Designing a minibinder against IscR

The target was IscR, a bacterial helix-turn-helix transcriptional regulator.

Target sequence: MARLIHMSEAASLALHGALLLASPEGRRWTVRELAKEVAASEAHFYKVIQRLAHQGLVRSIRGPGGGVELTRPPETISFLEIYEAVEGPLSPAGCLLGRPSCPVPGCCFDGLLEAASAQIEDYLAHTTLGEYWRRSEGQGGGPGGPGTAEPG

Starting binder, 70 residues: PIINAIDADGDQMEIIAELEENEDGELVYYLYLAQVGLPPISLNEGEIESEDEAIAKMYEIAERYELTVQ

Here is the predicted structure of the unmutated complex.
């Protein structure tokens, strides 16, 4: 059965890993450090990094302080590119039976799946790693501000 | 040196220790992991001074990355 949209653990790891690589601090990351931060095994996370490298989104740095880094400025790399490096092309929602056309007249979802998929694709295509960080830096204290952390 | 291995998905892997000059001009080993046919990825296991030490570390990598050495 087709899903509304496929968002695997690998896609989540890729996006979070890429965001760490895009951090404004500009530090270099190892596969081990990234895996630890996203709570994944090194073996599992390596396969994610390898897919990003294969698609030209990350590269390995040789020598002392080596690790992985983004190949392009974060403001030029969309969330969609990261998603597709791991999952392949984002497929618009179709019939959940996986057929080219629905066997009943009209779709029981009445266009909802198409609309939701378009919204997700639009967000992923128009959100870059750099834009994400700019928004987050503008949010300073965040939802977990001092009042939340020290009740009493 | 290179250790050939297979990962849990059955993909052919190479654990690579490459001898290179560091910033001080000393020859040291750096470790990489590659799926055959794809570019190697630096593991940044530090600078390793001897081949025996590098090989020992490569077997540690095989365990950590769940690889079956061939």
């Amino acid at each position: 059965m087709a899903r509304l949209i496929h968002m695997s653990e690998a896609a989540s790891l890729a996006l979070h890993g890429a965001l760490l690589l895009a951090s404004p601090e500009g530090r270099r990351w190892t596969v081990r450090e990234l895996a630890k931060e996203v709570a994944a095994s090194e073996a599992h996370f390596y396969k994610v990094i390898q897919r990003l490298a294969h698609q030209g989104l990350v590269r390995s740095i040789r020598g002392p302080g080596g690790g992985v880094e983004l190949t392009r400025p974060p403001e030029t790399i969309s969330f969609l590119e990261i998603y597709e490096a791991v999952e392949g092309p984002l497929s618009p929602a179709g019939c959940l039976l996986g057929r080219p056309s629905c066997p009943v007249p009209g779709c029981c979802f009445d266009g909802l799946l198409e609309a939701a998929s378009a919204q997700i694709e639009d967000y992923l295509a128009h959100t870059t790693l750099g834009e994400y960080w700019r928004r987050s830096e503008g949010q300073g204290g965040g939802p977990g501000g001092p009042g939340t952390a020290e009740p009493g | 040196p290179i250790i050939n291995a297979i990962d849990a998905d059955g993909d052919q892997m190479e654990i690579i220790a490459e001898l290179e000059e560091n910033e001080d001009g000393e020859l040291v080993y750096y470790l990489y992991l590659a799926q055959v046919g794809l570019p190697p990825i630096s593991l940044n296991e530090g600078e390793i001074e001897s081949e025996d030490e590098a090989i020992a570390k490569m077997y540690e990598i095989a365990e950590r990355y769940e690889l079956t050495v061939q």

The site combined a helical face, carrying the target's R32, E42, Y46, K47, Q50 and H54, with a strand and loop running from S60 through R62 to G67. All structures and outcomes here came from a structural model and remain unverified predictions. Each mutant was built on, and compared with, the best design so far, called the template.

The first mutant, D7S/E20N/A34P, was far less likely to bind, by the model. The binder's D7 and E20 had formed salt bridges with the target's K47 and R62, which neutral replacements could not keep. Proline may also have distorted its strand. The binder settled differently and lost further salt bridges to both residues.

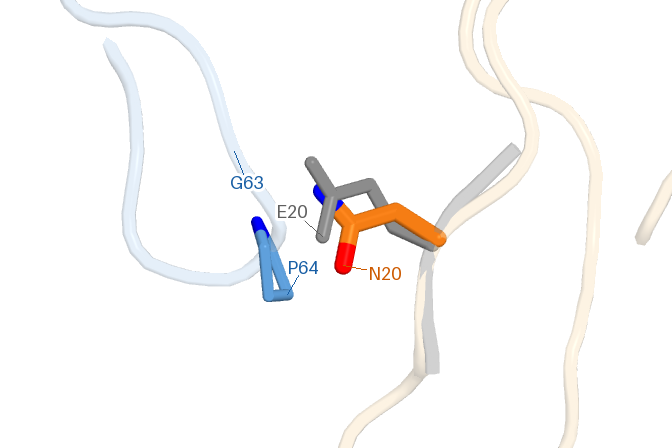
E20N near the target's G63 and P64, with the old binder laid onto the new pose, the old side chain gray, the new one orange and target residues blue. These views use one predicted model apiece and draw its polar contacts as dashes; the text goes by what most predictions agree on, which may be fewer bonds.

With Q35Y/I41F/Y65F, predicted binding was weaker. The binder's F41 reached beyond the target's Y46 to I49, A53 and others, but Y35 and F65 gave up hydrogen bonds to the target's K47 and E42. Broader packing apparently did not repay those losses.

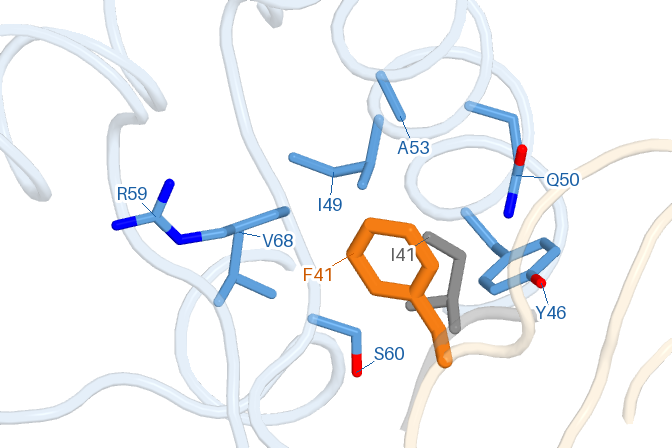
I41F among the target's Y46, I49, Q50, A53, R59, S60 and V68.

Y32I/R64Y weakened the modelled interaction. The binder's Y32 had rested against the target's R62, a contact isoleucine did not maintain. Tyrosine at binder position 64 still touched the target's E42, but lacked the charge for arginine's salt bridge.

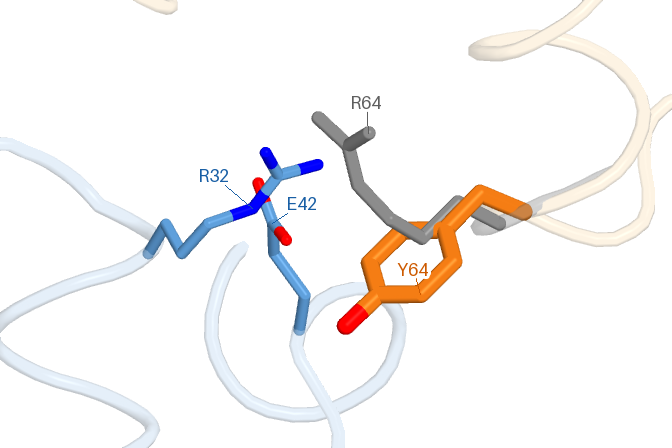
R64Y beside the target's R32 and E42.

L33D/L38P left predicted binding about the same, so the template stayed. The binder's D33 hydrogen-bonded to the target's Y46 and Q50, while P38 lost leucine's contacts with Q50 and H54. The binder repositioned, gaining a salt bridge to the target's R51 but losing others to K47 and R62, perhaps an even trade.

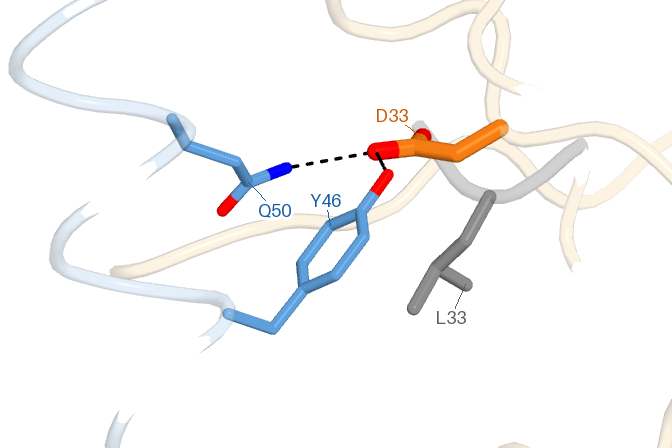
L33D with the target's Y46 and Q50.

For R64N/Y65F, the modelled interaction got weaker. The binder's N64 lost touch with the target's E42, and F65 kept its packing but had no hydroxyl to offer that carboxylate. Losing the salt bridge and hydrogen bond to E42 was a plausible cause.

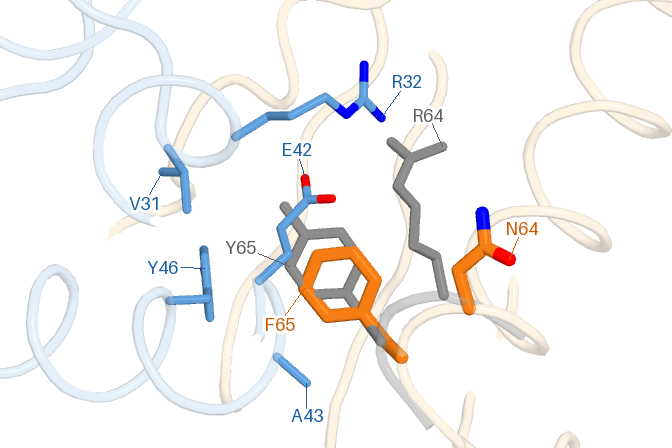
R64N and Y65F near the target's V31, R32, E42, A43 and Y46.

S42M/L43N/E66T made predicted binding much weaker. The binder's M42 kept the backbone hydrogen bond to the target's S60 and added contact with R62. Binder position 43 remained marginal, T66 lost the target's A43, and M13 came away from the target's Y46. These changes did not clearly explain so large a drop.

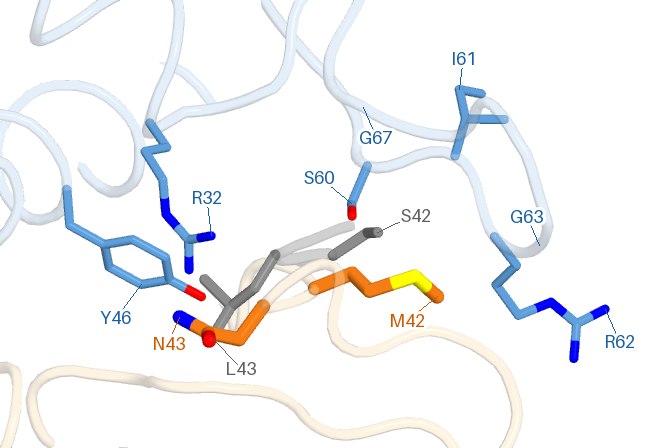
S42M and L43N near the target's R32, Y46, S60 to G63, and G67.

The mutant D9E/D11M/Y30R was about as likely to bind as the template, by the model, and was not kept. The salt bridge to the target's K47 passed from binder position 11 to the longer E9, suggesting that neighboring acids could substitute for each other. The binder's R30 lay against the target's G63 and P64, as tyrosine had.

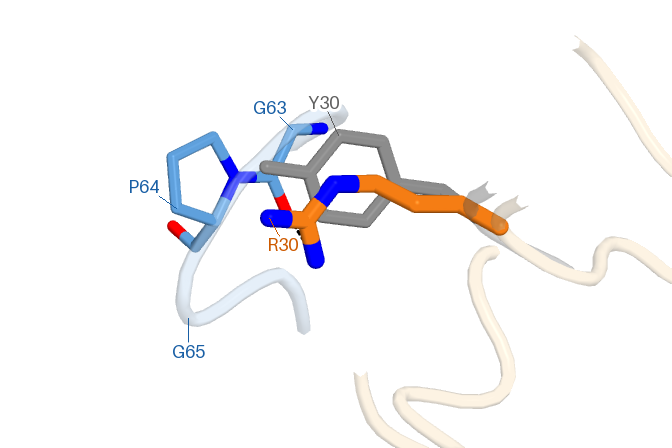
Y30R along the target's G63, P64 and G65.

With D7N/L38E, predicted binding was stronger, and this became the template. The binder's L38 had only leaned against the target's Q50 and H54, whereas glutamate hydrogen-bonded to H54, a plausible advantage on this polar patch. N7 gave up its salt bridge to the target's K47, but the binder's D9 took over. Neither mutation was tested alone.

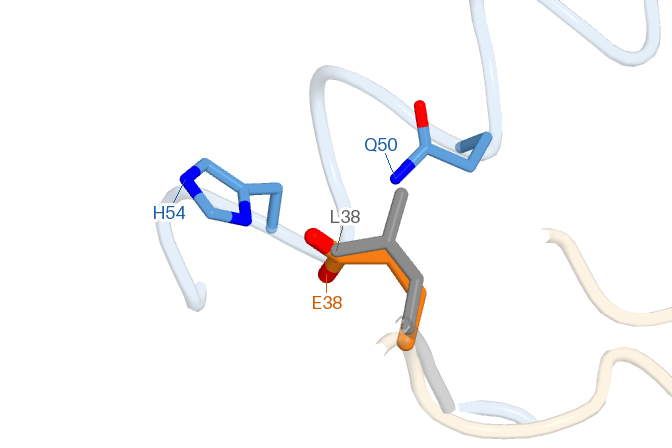
L38E facing the target's Q50 and H54.

S42Y/E45G produced no real change in the modelled interaction and was set aside. The binder's Y42 kept the backbone bond to the target's S60 and spread over I61, R62 and G63. Glycine removed an acid that had sat near the target's like-charged E42, but the binder also lost contacts with the target's P64, so gains and losses may have cancelled.

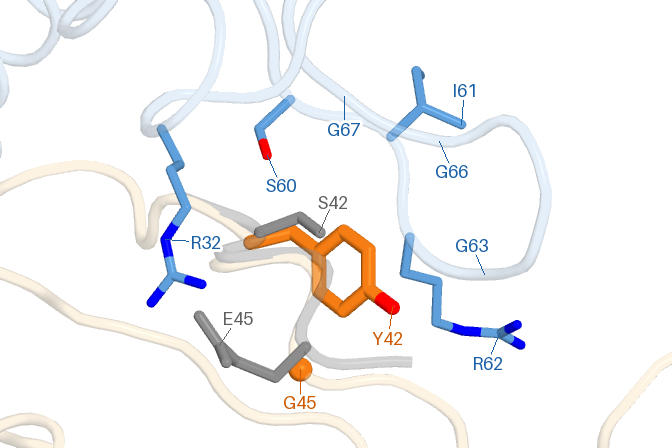
S42Y and E45G near the target's R32, S60 to G63, G66 and G67.

By the model, N7D/E38I/E47D was less likely to bind. The binder's D7 regained the target's K47, and its position 47 lost only a faint contact with the target's P64. Isoleucine touched the target's Q50 but could not hydrogen-bond to H54, probably the more important change.

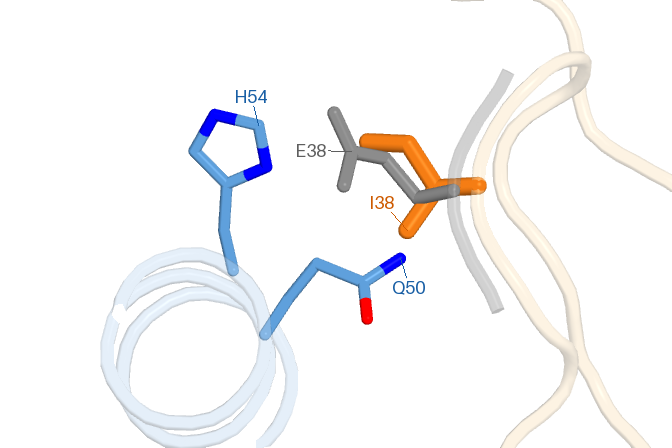
E38I by the target's Q50 and H54.

E23R/E38K greatly weakened predicted binding. The binder's R23 still touched the target's P64, and K38 lay against Q50 and H54 without the hydrogen bond. Two charge reversals may also have been unwelcome against a site rich in basic residues.

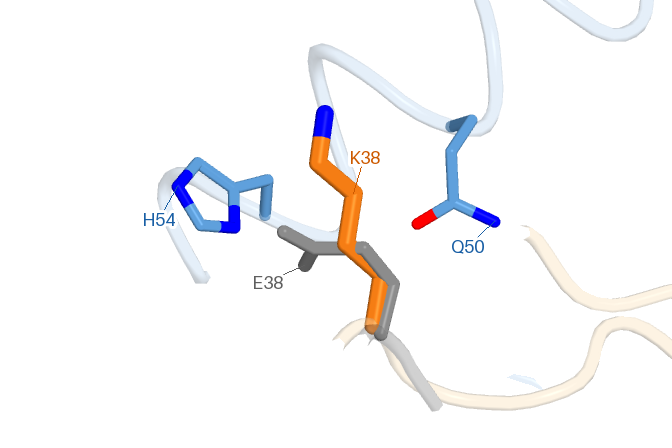
E38K by the target's Q50 and H54.

The modelled interaction got weaker with L19V/E38D/K57H. The binder's D38 hydrogen-bonded to both Q50 and H54 of the target, though the shorter side chain no longer lay against H54. Binder positions 19 and 57 had no lasting target contact before or after, so the cause remained uncertain.

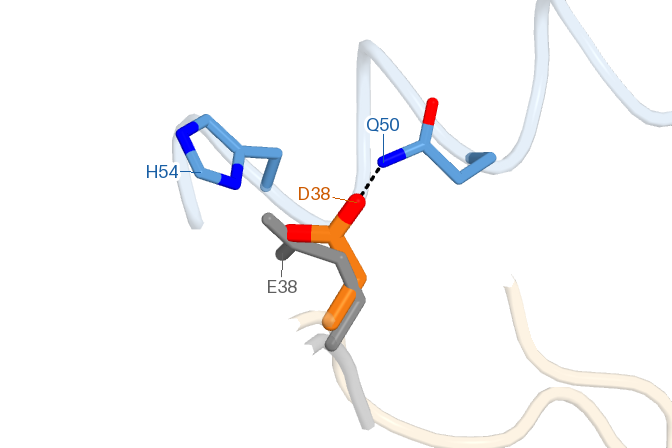
E38D with the target's Q50 and H54.

E23D/R64K/E66D was less likely to bind, by the model, despite preserving every charge. The binder's D23 still met the target's P64, and K64 kept the salt bridge to E42, but D66 no longer reached A43. Side-chain length and shape may have mattered as well as charge.

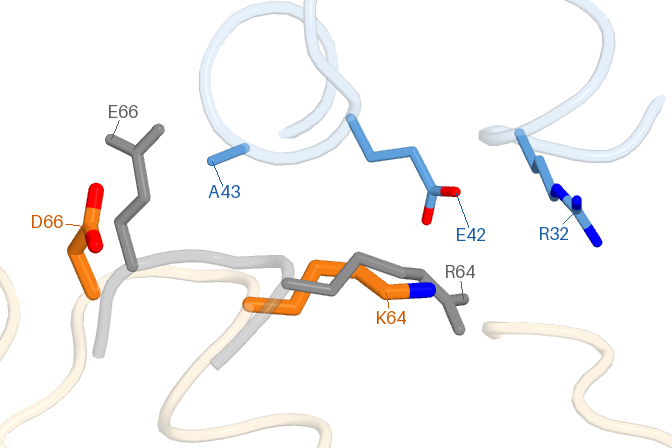
R64K and E66D near the target's R32, E42 and A43.

Predicted binding fell sharply with Y32K/E38A. The binder's Y32 had lain against the target's R62 and hydrogen-bonded to the backbone of G63; lysine did neither, and may have been repelled by the arginine. Alanine touched the target's Q50 but lost H54, so separate parts of the interface suffered together.

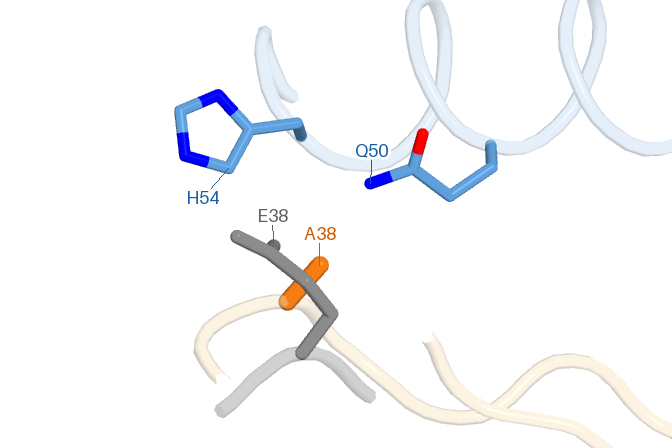
E38A near the target's Q50 and H54.

N7D/E38D/N44Y left the modelled interaction essentially unchanged and was not adopted. The binder's D7 replaced D9 at the target's K47, and D38 both hydrogen-bonded to and rested against Q50 and H54. Y44 traded asparagine's bond to the backbone of the target's G66 for contact with G65. Aspartate at 38 thus seemed tolerable in this setting.

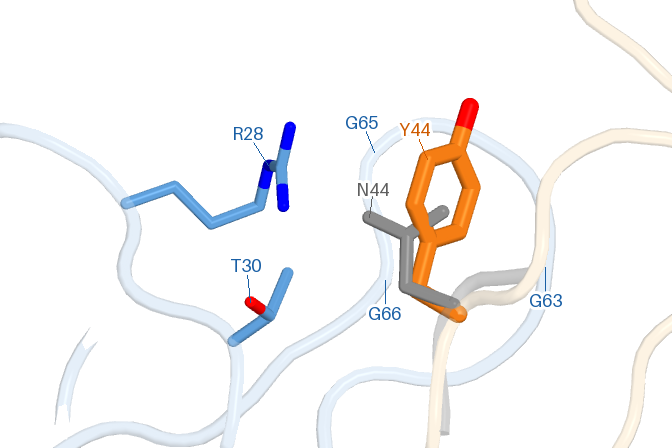
N44Y near the target's R28, T30, G63, G65 and G66.

L19V/S42Y/E47K was more likely to bind, by the model, and became the template. The binder's Y42 kept serine's backbone bond to the target's S60 and its contact with G66, added I61 and R62, and hydrogen-bonded to the backbone of G63. The binder's V19 and K47 made no lasting target contact. Tyrosine was the visible gain, but it had brought no improvement alongside E45G, so the credit belonged to the combination.

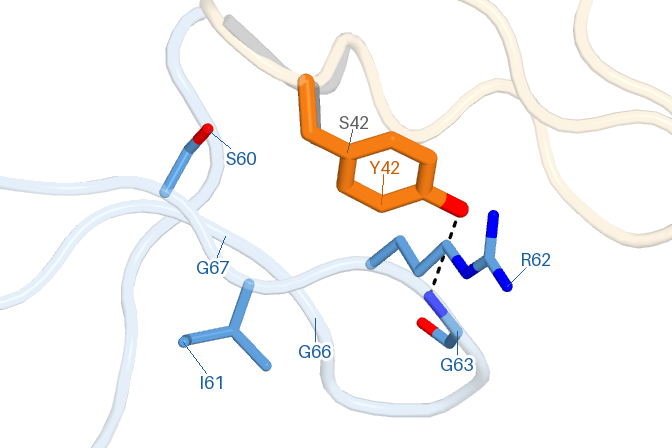
S42Y along the target's S60 to G63, G66 and G67.

With D11E/E38H, predicted binding was weaker. The binder's E11 gained a salt bridge to the target's K47, but H38 only touched Q50, losing the hydrogen bonds that glutamate made to Q50 and H54 in this template. The binder's Y32 and Y42 also lost contacts with the target's loop. The added salt bridge apparently could not compensate.

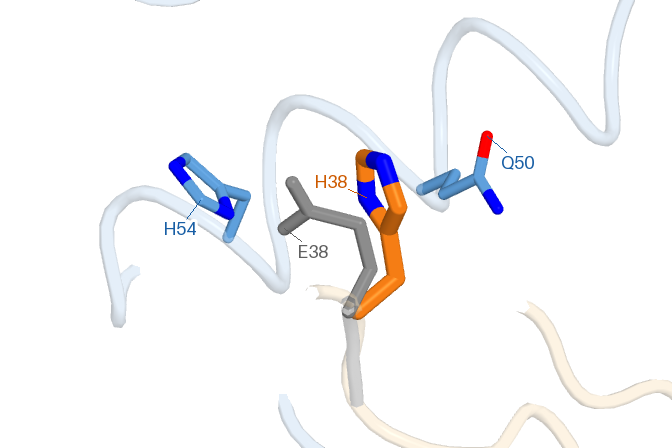
E38H by the target's Q50 and H54.

The best design overall carried D7N/L19V/L38E/S42Y/E47K. Its predicted binding was far stronger than that of the starting binder, and the model was confident in its interface.

Final sequence: PIINAINADGDQMEIIAEVEENEDGELVYYLYLAQVGEPPIYLNEGKIESEDEAIAKMYEIAERYELTVQ

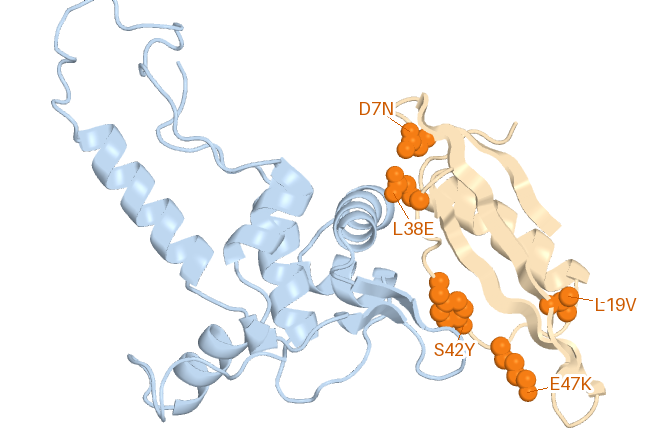
The final complex, with the target pale blue, the binder pale orange and side chains that differ from the start as orange spheres.

So what did this target want? Mutations always came in groups, which makes each preference an inference. The predictions favored glutamate at binder position 38, hydrogen-bonding to the target's Q50 and H54, with aspartate a less reliable substitute. They favored surrounding the target's R62 with the binder's acidic E18 and E20 and aromatic Y32 and Y42, the last also bonding through its backbone to S60. The target's K47 took an acidic partner, finally the binder's D9, though the exact position seemed flexible. The target's Y46 sat among the binder's M13, L33, I41 and Y65, and its E42 was best served by the charge of the binder's R64 and the hydroxyl of Y65, with the binder's E66 reaching the target's A43.

The predictions argued against replacing the binder's E38 with a nonpolar or basic residue or histidine, removing the ring at binder position 32, and giving up polar bonds to the target's E42 or R62 simply for more packing.